The starting design was a 71-residue helical minibinder that laid its first two helices across the strands and adjoining loops of its target, an ATP synthase F1 complex delta/epsilon subunit N-terminal domain-containing protein.

Target sequence: MNSFHLTVSSPDGNLFSGDATFLSLRGVEGDLAIMAGHIPFVTAVADGDCTIELPDGTVRGAHLSDGLLTVADKGVTLLSGSFKFDE

Starting design: MSKESNEIYEDVIKTVLALLEGETSKAKAIKFLSVLIRFLDRDVANQGPFSDTVQSLYDRAVATREEWMAR

Predicted complex (target, then binder):
């Protein structure tokens, strides 16, 4: 099972920093999904739902406002104006 | 600003700038750079100044957006 490092940063603090196996969210140009090995990529992020899958199989849902997603060699970073995990 | 935050920002800014070298859409490039700069400005206000390296990359991002706007 391959993973990537994911950091989620918002004005309310660092909301997530750890390994993930899957990230889906709505980019301004359409829905997208990130898995380990994804090529370098950047997009502005639209308001919408976000899903993060963890190495243990746990699935976490969240809602975010606008932001910026970057996929780079060291990991994936989501900068968000408002990010809140579902309960 | 912490060492960890500076390392993250260095990587993020470099990635955005590199990917925009191949970009052809003025609106898309300006949007991505504007979002990036807004988040970086917020984090400087909250956490203090960037390292010298990140500051140089930030300055390059600002200049790059100005270059796109002038096209």
């Amino acid at each position: 099972m391959n993973s990537f490092h994911l950091t989620v940063s918002s004005p309310d603090g660092n909301l997530f920093s750890g390994d993930a196996t899957f990230l889906s969210l709505r980019g301004v140009e359409g829905d997208l999904a990130i898995m380990a090995g994804h090529i370098p990529f950047v997009t502005a992020v639209a308001d919408g739902d976000c899903t993060i899958e963890l190495p243990d199989g746990t699935v976490r849902g969240a809602h975010l406002s606008d932001g910026l997603l970057t996929v780079a060699d060291k990991g994936v970073t989501l900068l968000s104006g408002s990010f809140k995990f579902d309960e | 600003m912490s060492k960890e935050s500076n390392e993250i920002y260095e990587d993020v800014i470099k990635t955005v700038l590199a990917l925009l070298e191949g970009e052809t859409s003025k609106a898309k490039a300006i949007k991505f750079l504007s979002v990036l700069i807004r988040f970086l400005d917020r984090d400087v206000a909250n956490q203090g100044p960037f390292s010298d390296t990140v500051q140089s990359l930030y300055d390059r991002a600002v200049a790059t957006r100005e270059e796109w706007m002038a096209r």

From helix 1, the binder's D11, V12, T15 and V16 met the target's K74, T77, A72 and V42 respectively, while L19 covered target residues P40 to V42. From helix 2, K28 paired with the target's E29, and F32, V35, L36 and F39 formed a hydrophobic face over the target's V42, L68 and L79. Binder R42 reached the target loop at P11. All structures and changes in binding described here were computed, and none was measured. Each candidate was made from, and compared with, the best design so far, called the reference.

## Candidate 1: position 28

K28→Y, in helix 2, came out behind in the prediction. The lysine had formed a salt bridge with the target's E29, whereas the tyrosine offered a hydrogen bond. A neutral hydroxyl was probably a poorer partner for that acidic loop residue than a positive charge.

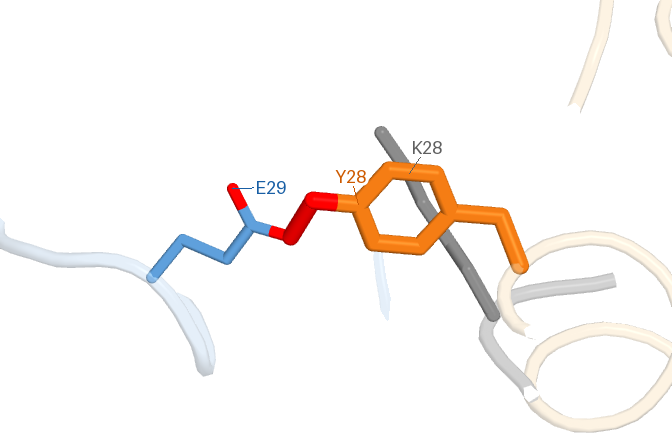
K28→Y beside the target's E29, with the old side chain in gray, the new one in orange and the target in blue. These views use one predicted model apiece and draw its polar contacts as dashes; some don't hold up in repeat predictions, and the text doesn't count them.

## Candidate 2: positions 19, 31 and 32

L19→E in helix 1, with K31→R and F32→I in helix 2, came out far ahead and became the reference. The glutamate kept the target's P40 and V42 but let go of F41. The arginine lay against target V28 and A44, where lysine had only grazed A44, and the isoleucine kept just V42 of the phenylalanine's partners. Elsewhere, binder D11 gained a salt bridge with target K74, and binder T15 moved from the target's A72 to T70. No one mutation could be given the credit.

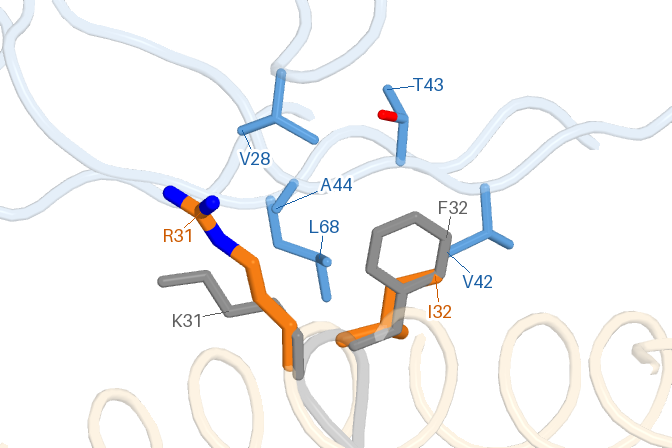
F32→I and K31→R with the target's V28, V42, T43, A44 and L68.

## Candidate 3: position 11

With D11→Y in helix 1, the prediction stayed about level, and the reference stood. The tyrosine replaced the salt bridge to target K74 with packing against A72 and K74 and hydrogen bonds to the backbone of K74 and G75. These may simply have offset the lost charge pair.

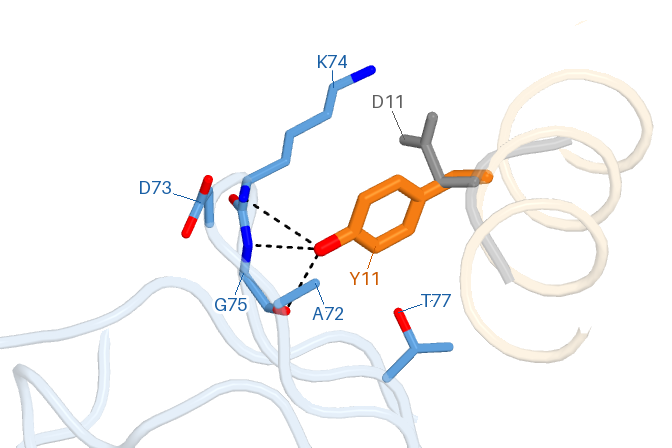
D11→Y with target residues A72 to G75 and T77.

## Candidate 4: position 46

N46→K, in helix 2, came out ahead and was carried forward. The asparagine had scarcely reached the target's P11 and D12, but the lysine rested on the proline and formed a salt bridge with the aspartate. Its length and charge apparently suited this loop, even though other contacts lapsed, including a salt bridge from binder R38 to target D66.

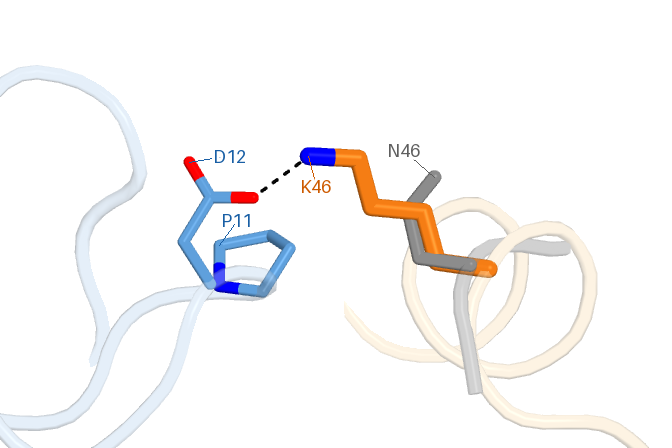
N46→K beside the target's P11 and D12.

## Candidate 5: position 19

E19→I made no real difference to the prediction and was not kept. The isoleucine added the target's F41 to the P40 and V42 contacts the glutamate already made, while binder V16 lost touch with target V42. A more hydrophobic side chain seemed to bring no net benefit here.

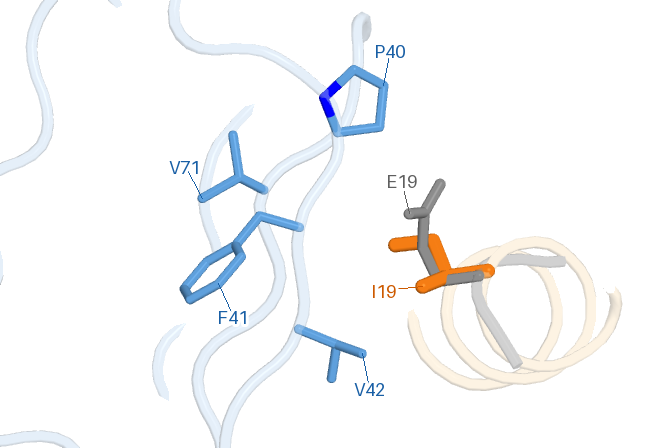
E19→I with the target's P40, F41, V42 and V71.

## Candidate 6: position 12

V12→R, in helix 1, fell far behind the reference. The valine had nestled against the target's T77 and L79; with arginine, the binder could not be placed reliably, so there were no new contacts to interpret. Most likely a long, charged side chain did not fit a spot suited to a small nonpolar one.

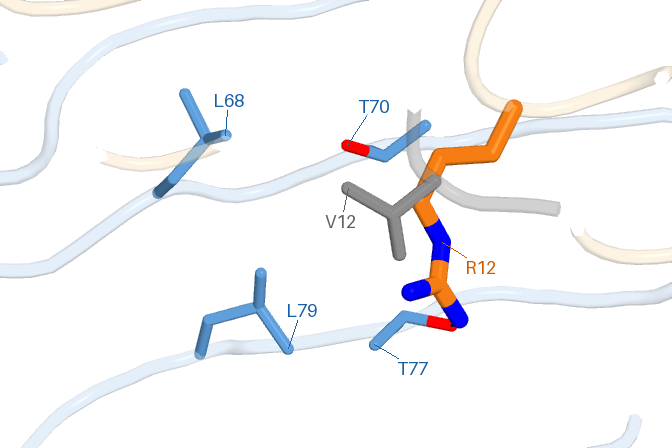
V12→R with the target's L68, T70, T77 and L79.

## Candidate 7: positions 4, 16 and 36

Together, E4→N and V16→M in helix 1 and L36→Q in helix 2 came out far behind. Position 4 had no lasting target contact either way. The methionine only brushed the target's V42, on which valine had sat, and the glutamine stayed against target L68, putting a polar amide where two leucines had met. The salt bridge from binder D11 to target K74 also went. Poorer hydrophobic packing was a plausible cause, though the mutations were not separated.

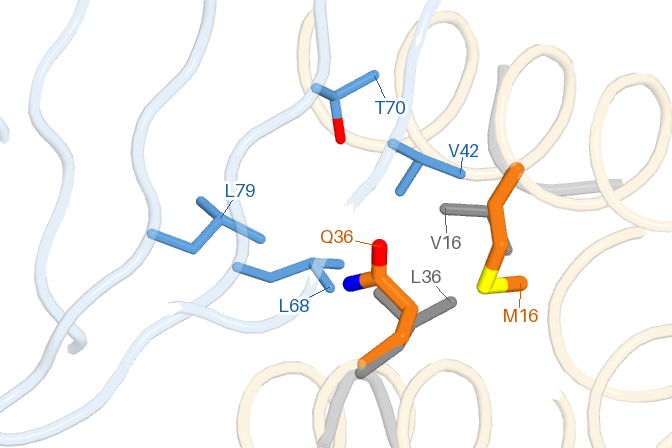
L36→Q and V16→M with the target's V42, L68, T70 and L79.

## Candidate 8: position 39

F39→Y, in helix 2, finished about even with the reference, which was retained. The ring kept its contacts with the target's S10, P11, L79 and S80, and the tyrosine added hydrogen bonds to the backbone of S9 and S10. Those bonds may only have repaid the cost of taking a hydroxyl out of water.

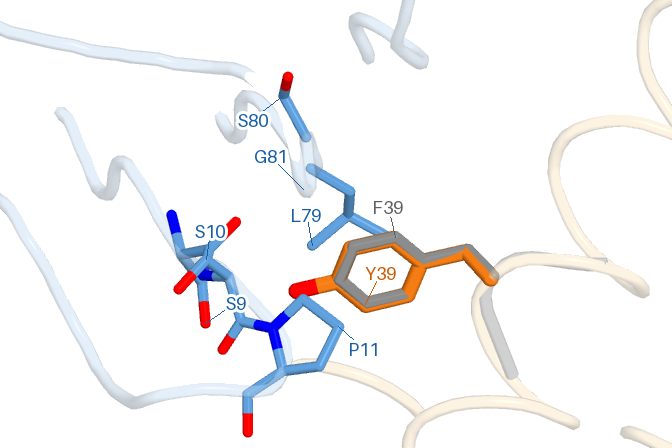
F39→Y between target residues S9 to P11 and L79 to G81.

## Candidate 9: position 15

The prediction put T15→W, in helix 1, behind. The threonine had touched only the target's T70, while the tryptophan spread over P40, T70, V71 and A72 and hydrogen-bonded to the V71 backbone. Binder V16 lost target V42, so the bulky ring may have disturbed the neighbouring fit, but the contacts did not clearly explain the result.

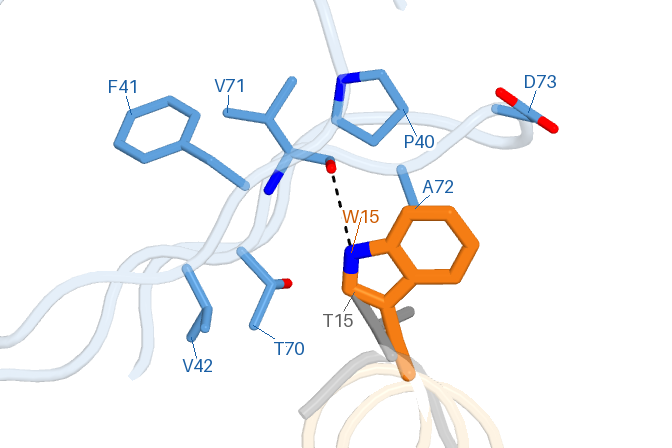
T15→W with target residues P40 to V42 and T70 to D73.

## Candidate 10: position 44

V44→E, in helix 2, left the prediction essentially unchanged and was not adopted. Neither side chain engaged the target consistently, which probably explained why a new charge mattered so little.

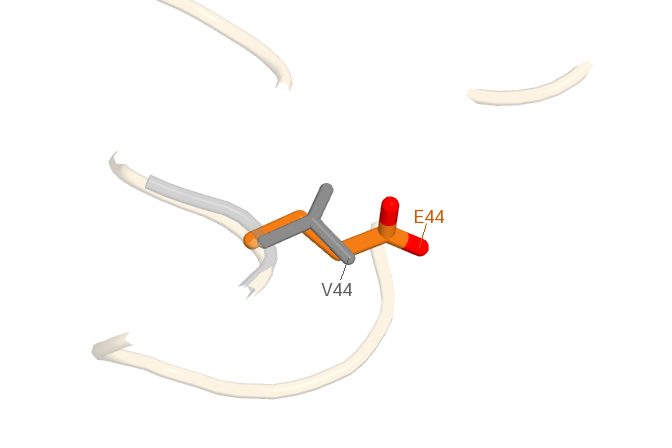
V44→E, with no target residue near enough to be shown.

## Candidate 11: position 32

I32→V came out roughly level, and isoleucine stayed. The shorter side chain met the target's T43 and L68 instead of V42, suggesting that this patch could accommodate a small branched residue in more than one way.

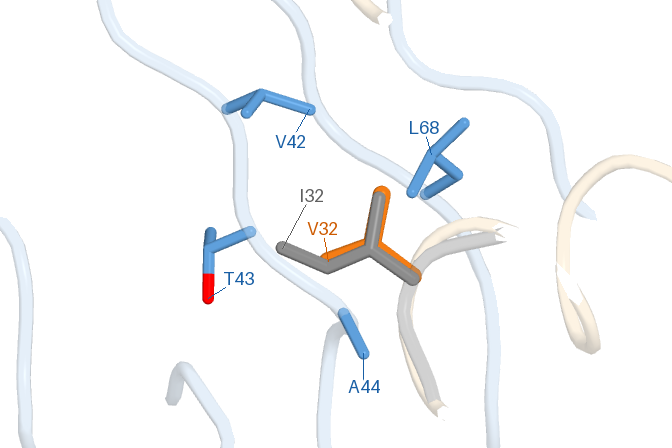
I32→V with the target's V42, T43, A44 and L68.

## Candidate 12: positions 4, 19 and 46

The combination of E4→L, E19→V and K46→Y landed far behind. The leucine made a new contact with the target's S9, and the valine added target F41. The tyrosine, however, lost both the lysine's contact with target P11 and its salt bridge to D12, and binder F39 shifted from the target's S10 and P11 toward G67 and G81. Losing hold of that loop seemed the likeliest cause, although K46→Y was not tested alone.

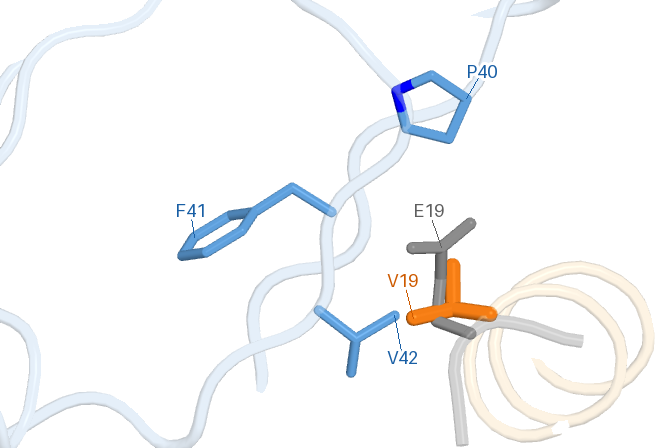
E19→V with the target's P40, F41 and V42.

## Candidate 13: position 43

D43→A, in helix 2, came out ahead in the prediction and became the reference. Both side chains only skimmed the target's P11, but binder V35, F39 and R42 gained contacts with target G67, S9 and P11 respectively. Removing a negative charge near the loop bearing target D12 may have let the helix settle, and alanine also tends to favor a helix more than aspartate does.

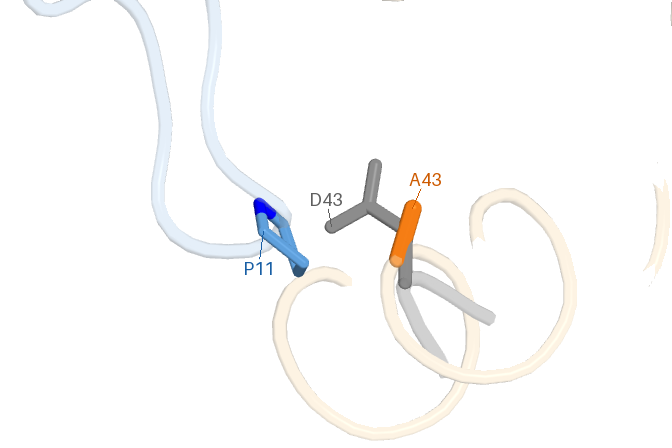
D43→A beside the target's P11.

## Candidate 14: positions 19, 46 and 70

E19→V, K46→R and A70→N together roughly tied with the reference and were set aside. The valine kept target V42 but not P40, and position 70, in helix 3, remained off the interface. The arginine reproduced the lysine's contacts with target P11 and D12, salt bridge included, suggesting that either positive side chain would serve.

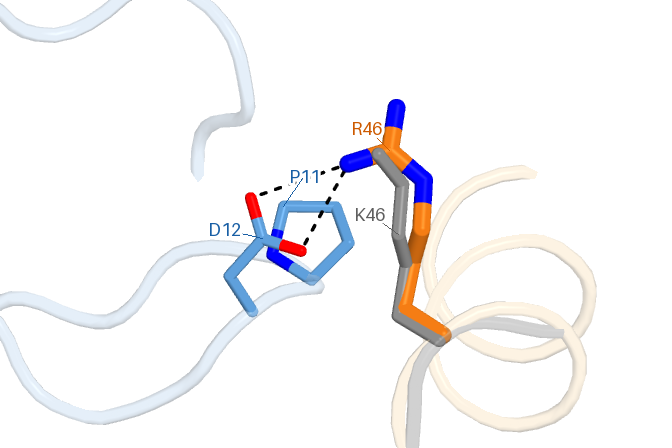
K46→R beside the target's P11 and D12.

## Candidate 15: position 19

On its own, E19→V came out neither ahead nor behind, so glutamate remained. The valine added the target's F41 to P40 and V42, as isoleucine had. This pointed toward the other two mutations as the source of candidate 12's setback, although the reference had since changed.

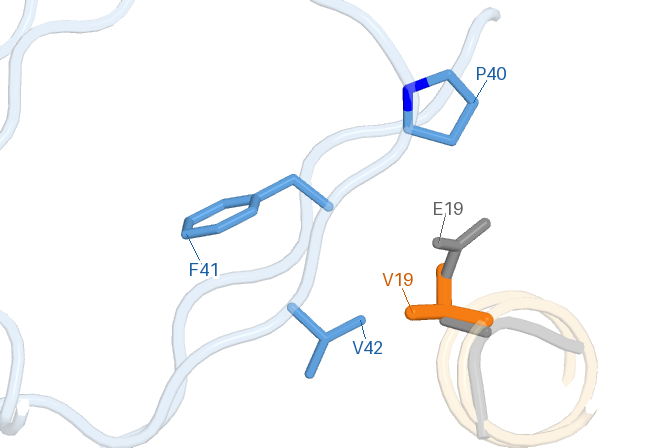
E19→V alongside target residues P40 to V42.

## Candidate 16: position 35

The prediction hardly moved with V35→E, in helix 2, and the reference held. The valine had lain against the target's G67 and L68; the glutamate gave up those contacts and sat near the negative charge of target D66. Both changes would ordinarily be unfavorable, so the contacts did not account for the tolerance.

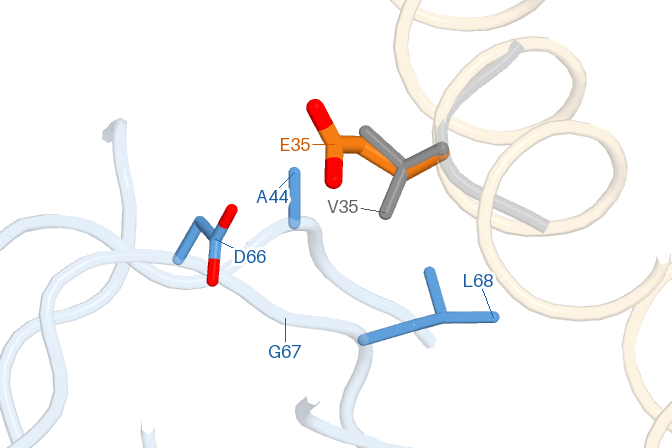
V35→E with the target's A44, D66, G67 and L68.

## Candidate 17: position 32

I32→L ran about even and was not carried forward. The leucine reached the target's T43 and A44 as well as V42, like the original phenylalanine. With valine, isoleucine and leucine all faring alike, the exact aliphatic shape appeared unimportant.

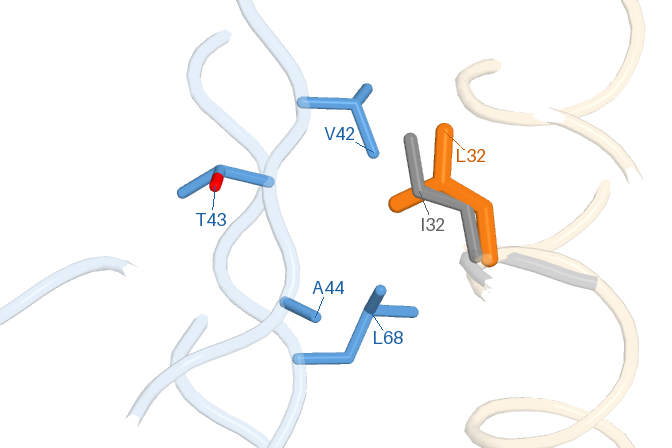
I32→L with the target's V42, T43, A44 and L68.

## Candidate 18: position 42

R42→L, in helix 2, came out on a par with the reference, which stayed. Leucine leaned on the target's P11 as arginine had, so that contact probably depended on nonpolar surface more than on charge.

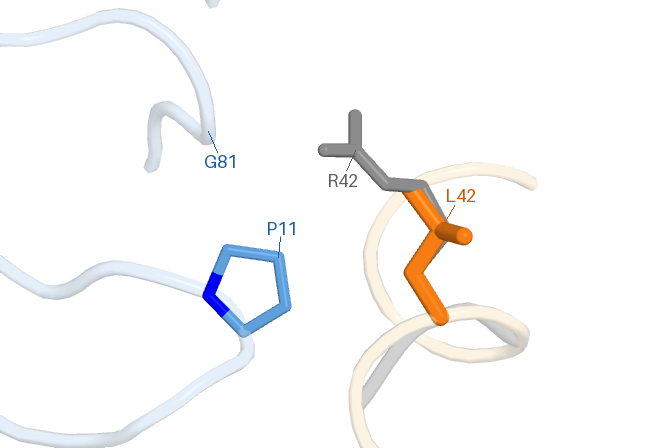
R42→L with the target's P11 and G81.

## Candidate 19: position 42

R42→H brought no appreciable change in the prediction and was not kept. The histidine also preserved the contact with target P11. Binder K46 lost its salt bridge to target D12 without evident cost, a caution against crediting that charge pair alone for the lysine's benefit.

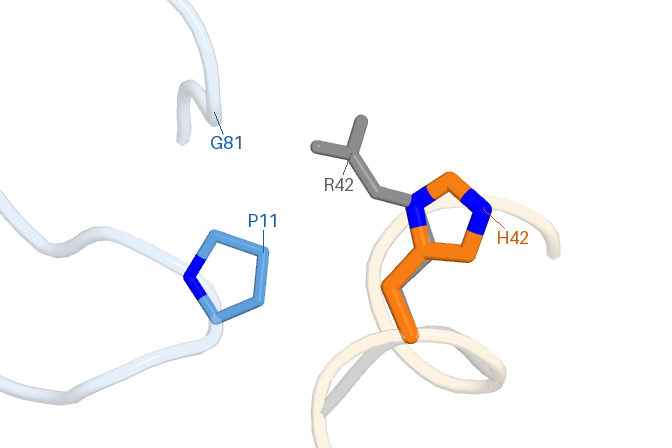
R42→H with the target's P11 and G81.

## The best design and what the target favored

Candidate 13 was the best overall, carrying L19→E, K31→R, F32→I, D43→A and N46→K. It came out far ahead of the start in the prediction, with a confidently modelled interface.

Final design: MSKESNEIYEDVIKTVLAELEGETSKAKAIRILSVLIRFLDRAVAKQGPFSDTVQSLYDRAVATREEWMAR

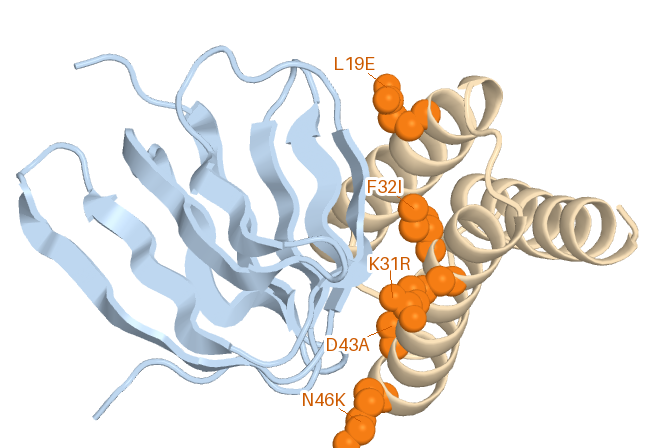
The whole final complex, with the target in pale blue, the binder in pale orange and the side chains that differ from the start as orange spheres.

The predictions favored a nonpolar core against the target's strands: binder V12 on target T77 and L79, V16 and an aliphatic residue 32 on target V42, L36 on target L68, and phenylalanine or tyrosine at 39 between target S10 and L79. Around it, they favored positive side chains facing acidic loops, with binder K28 at target E29 and lysine or arginine at 46 by target P11 and D12. Alanine was preferred to aspartate at binder position 43. Binder R31, on target V28 and A44, belonged to the largest gain, though its own share was unknown.

Binder positions 11, 19, 35, 42 and 44 tolerated the single mutations tried, and extra contacts alone did not reliably improve predicted binding. The changes to avoid, by these predictions, were arginine at 12, tryptophan at 15 and tyrosine in place of the charge at 28. Methionine at 16, glutamine at 36 and tyrosine at 46 were also suspect, though each was seen only in combination.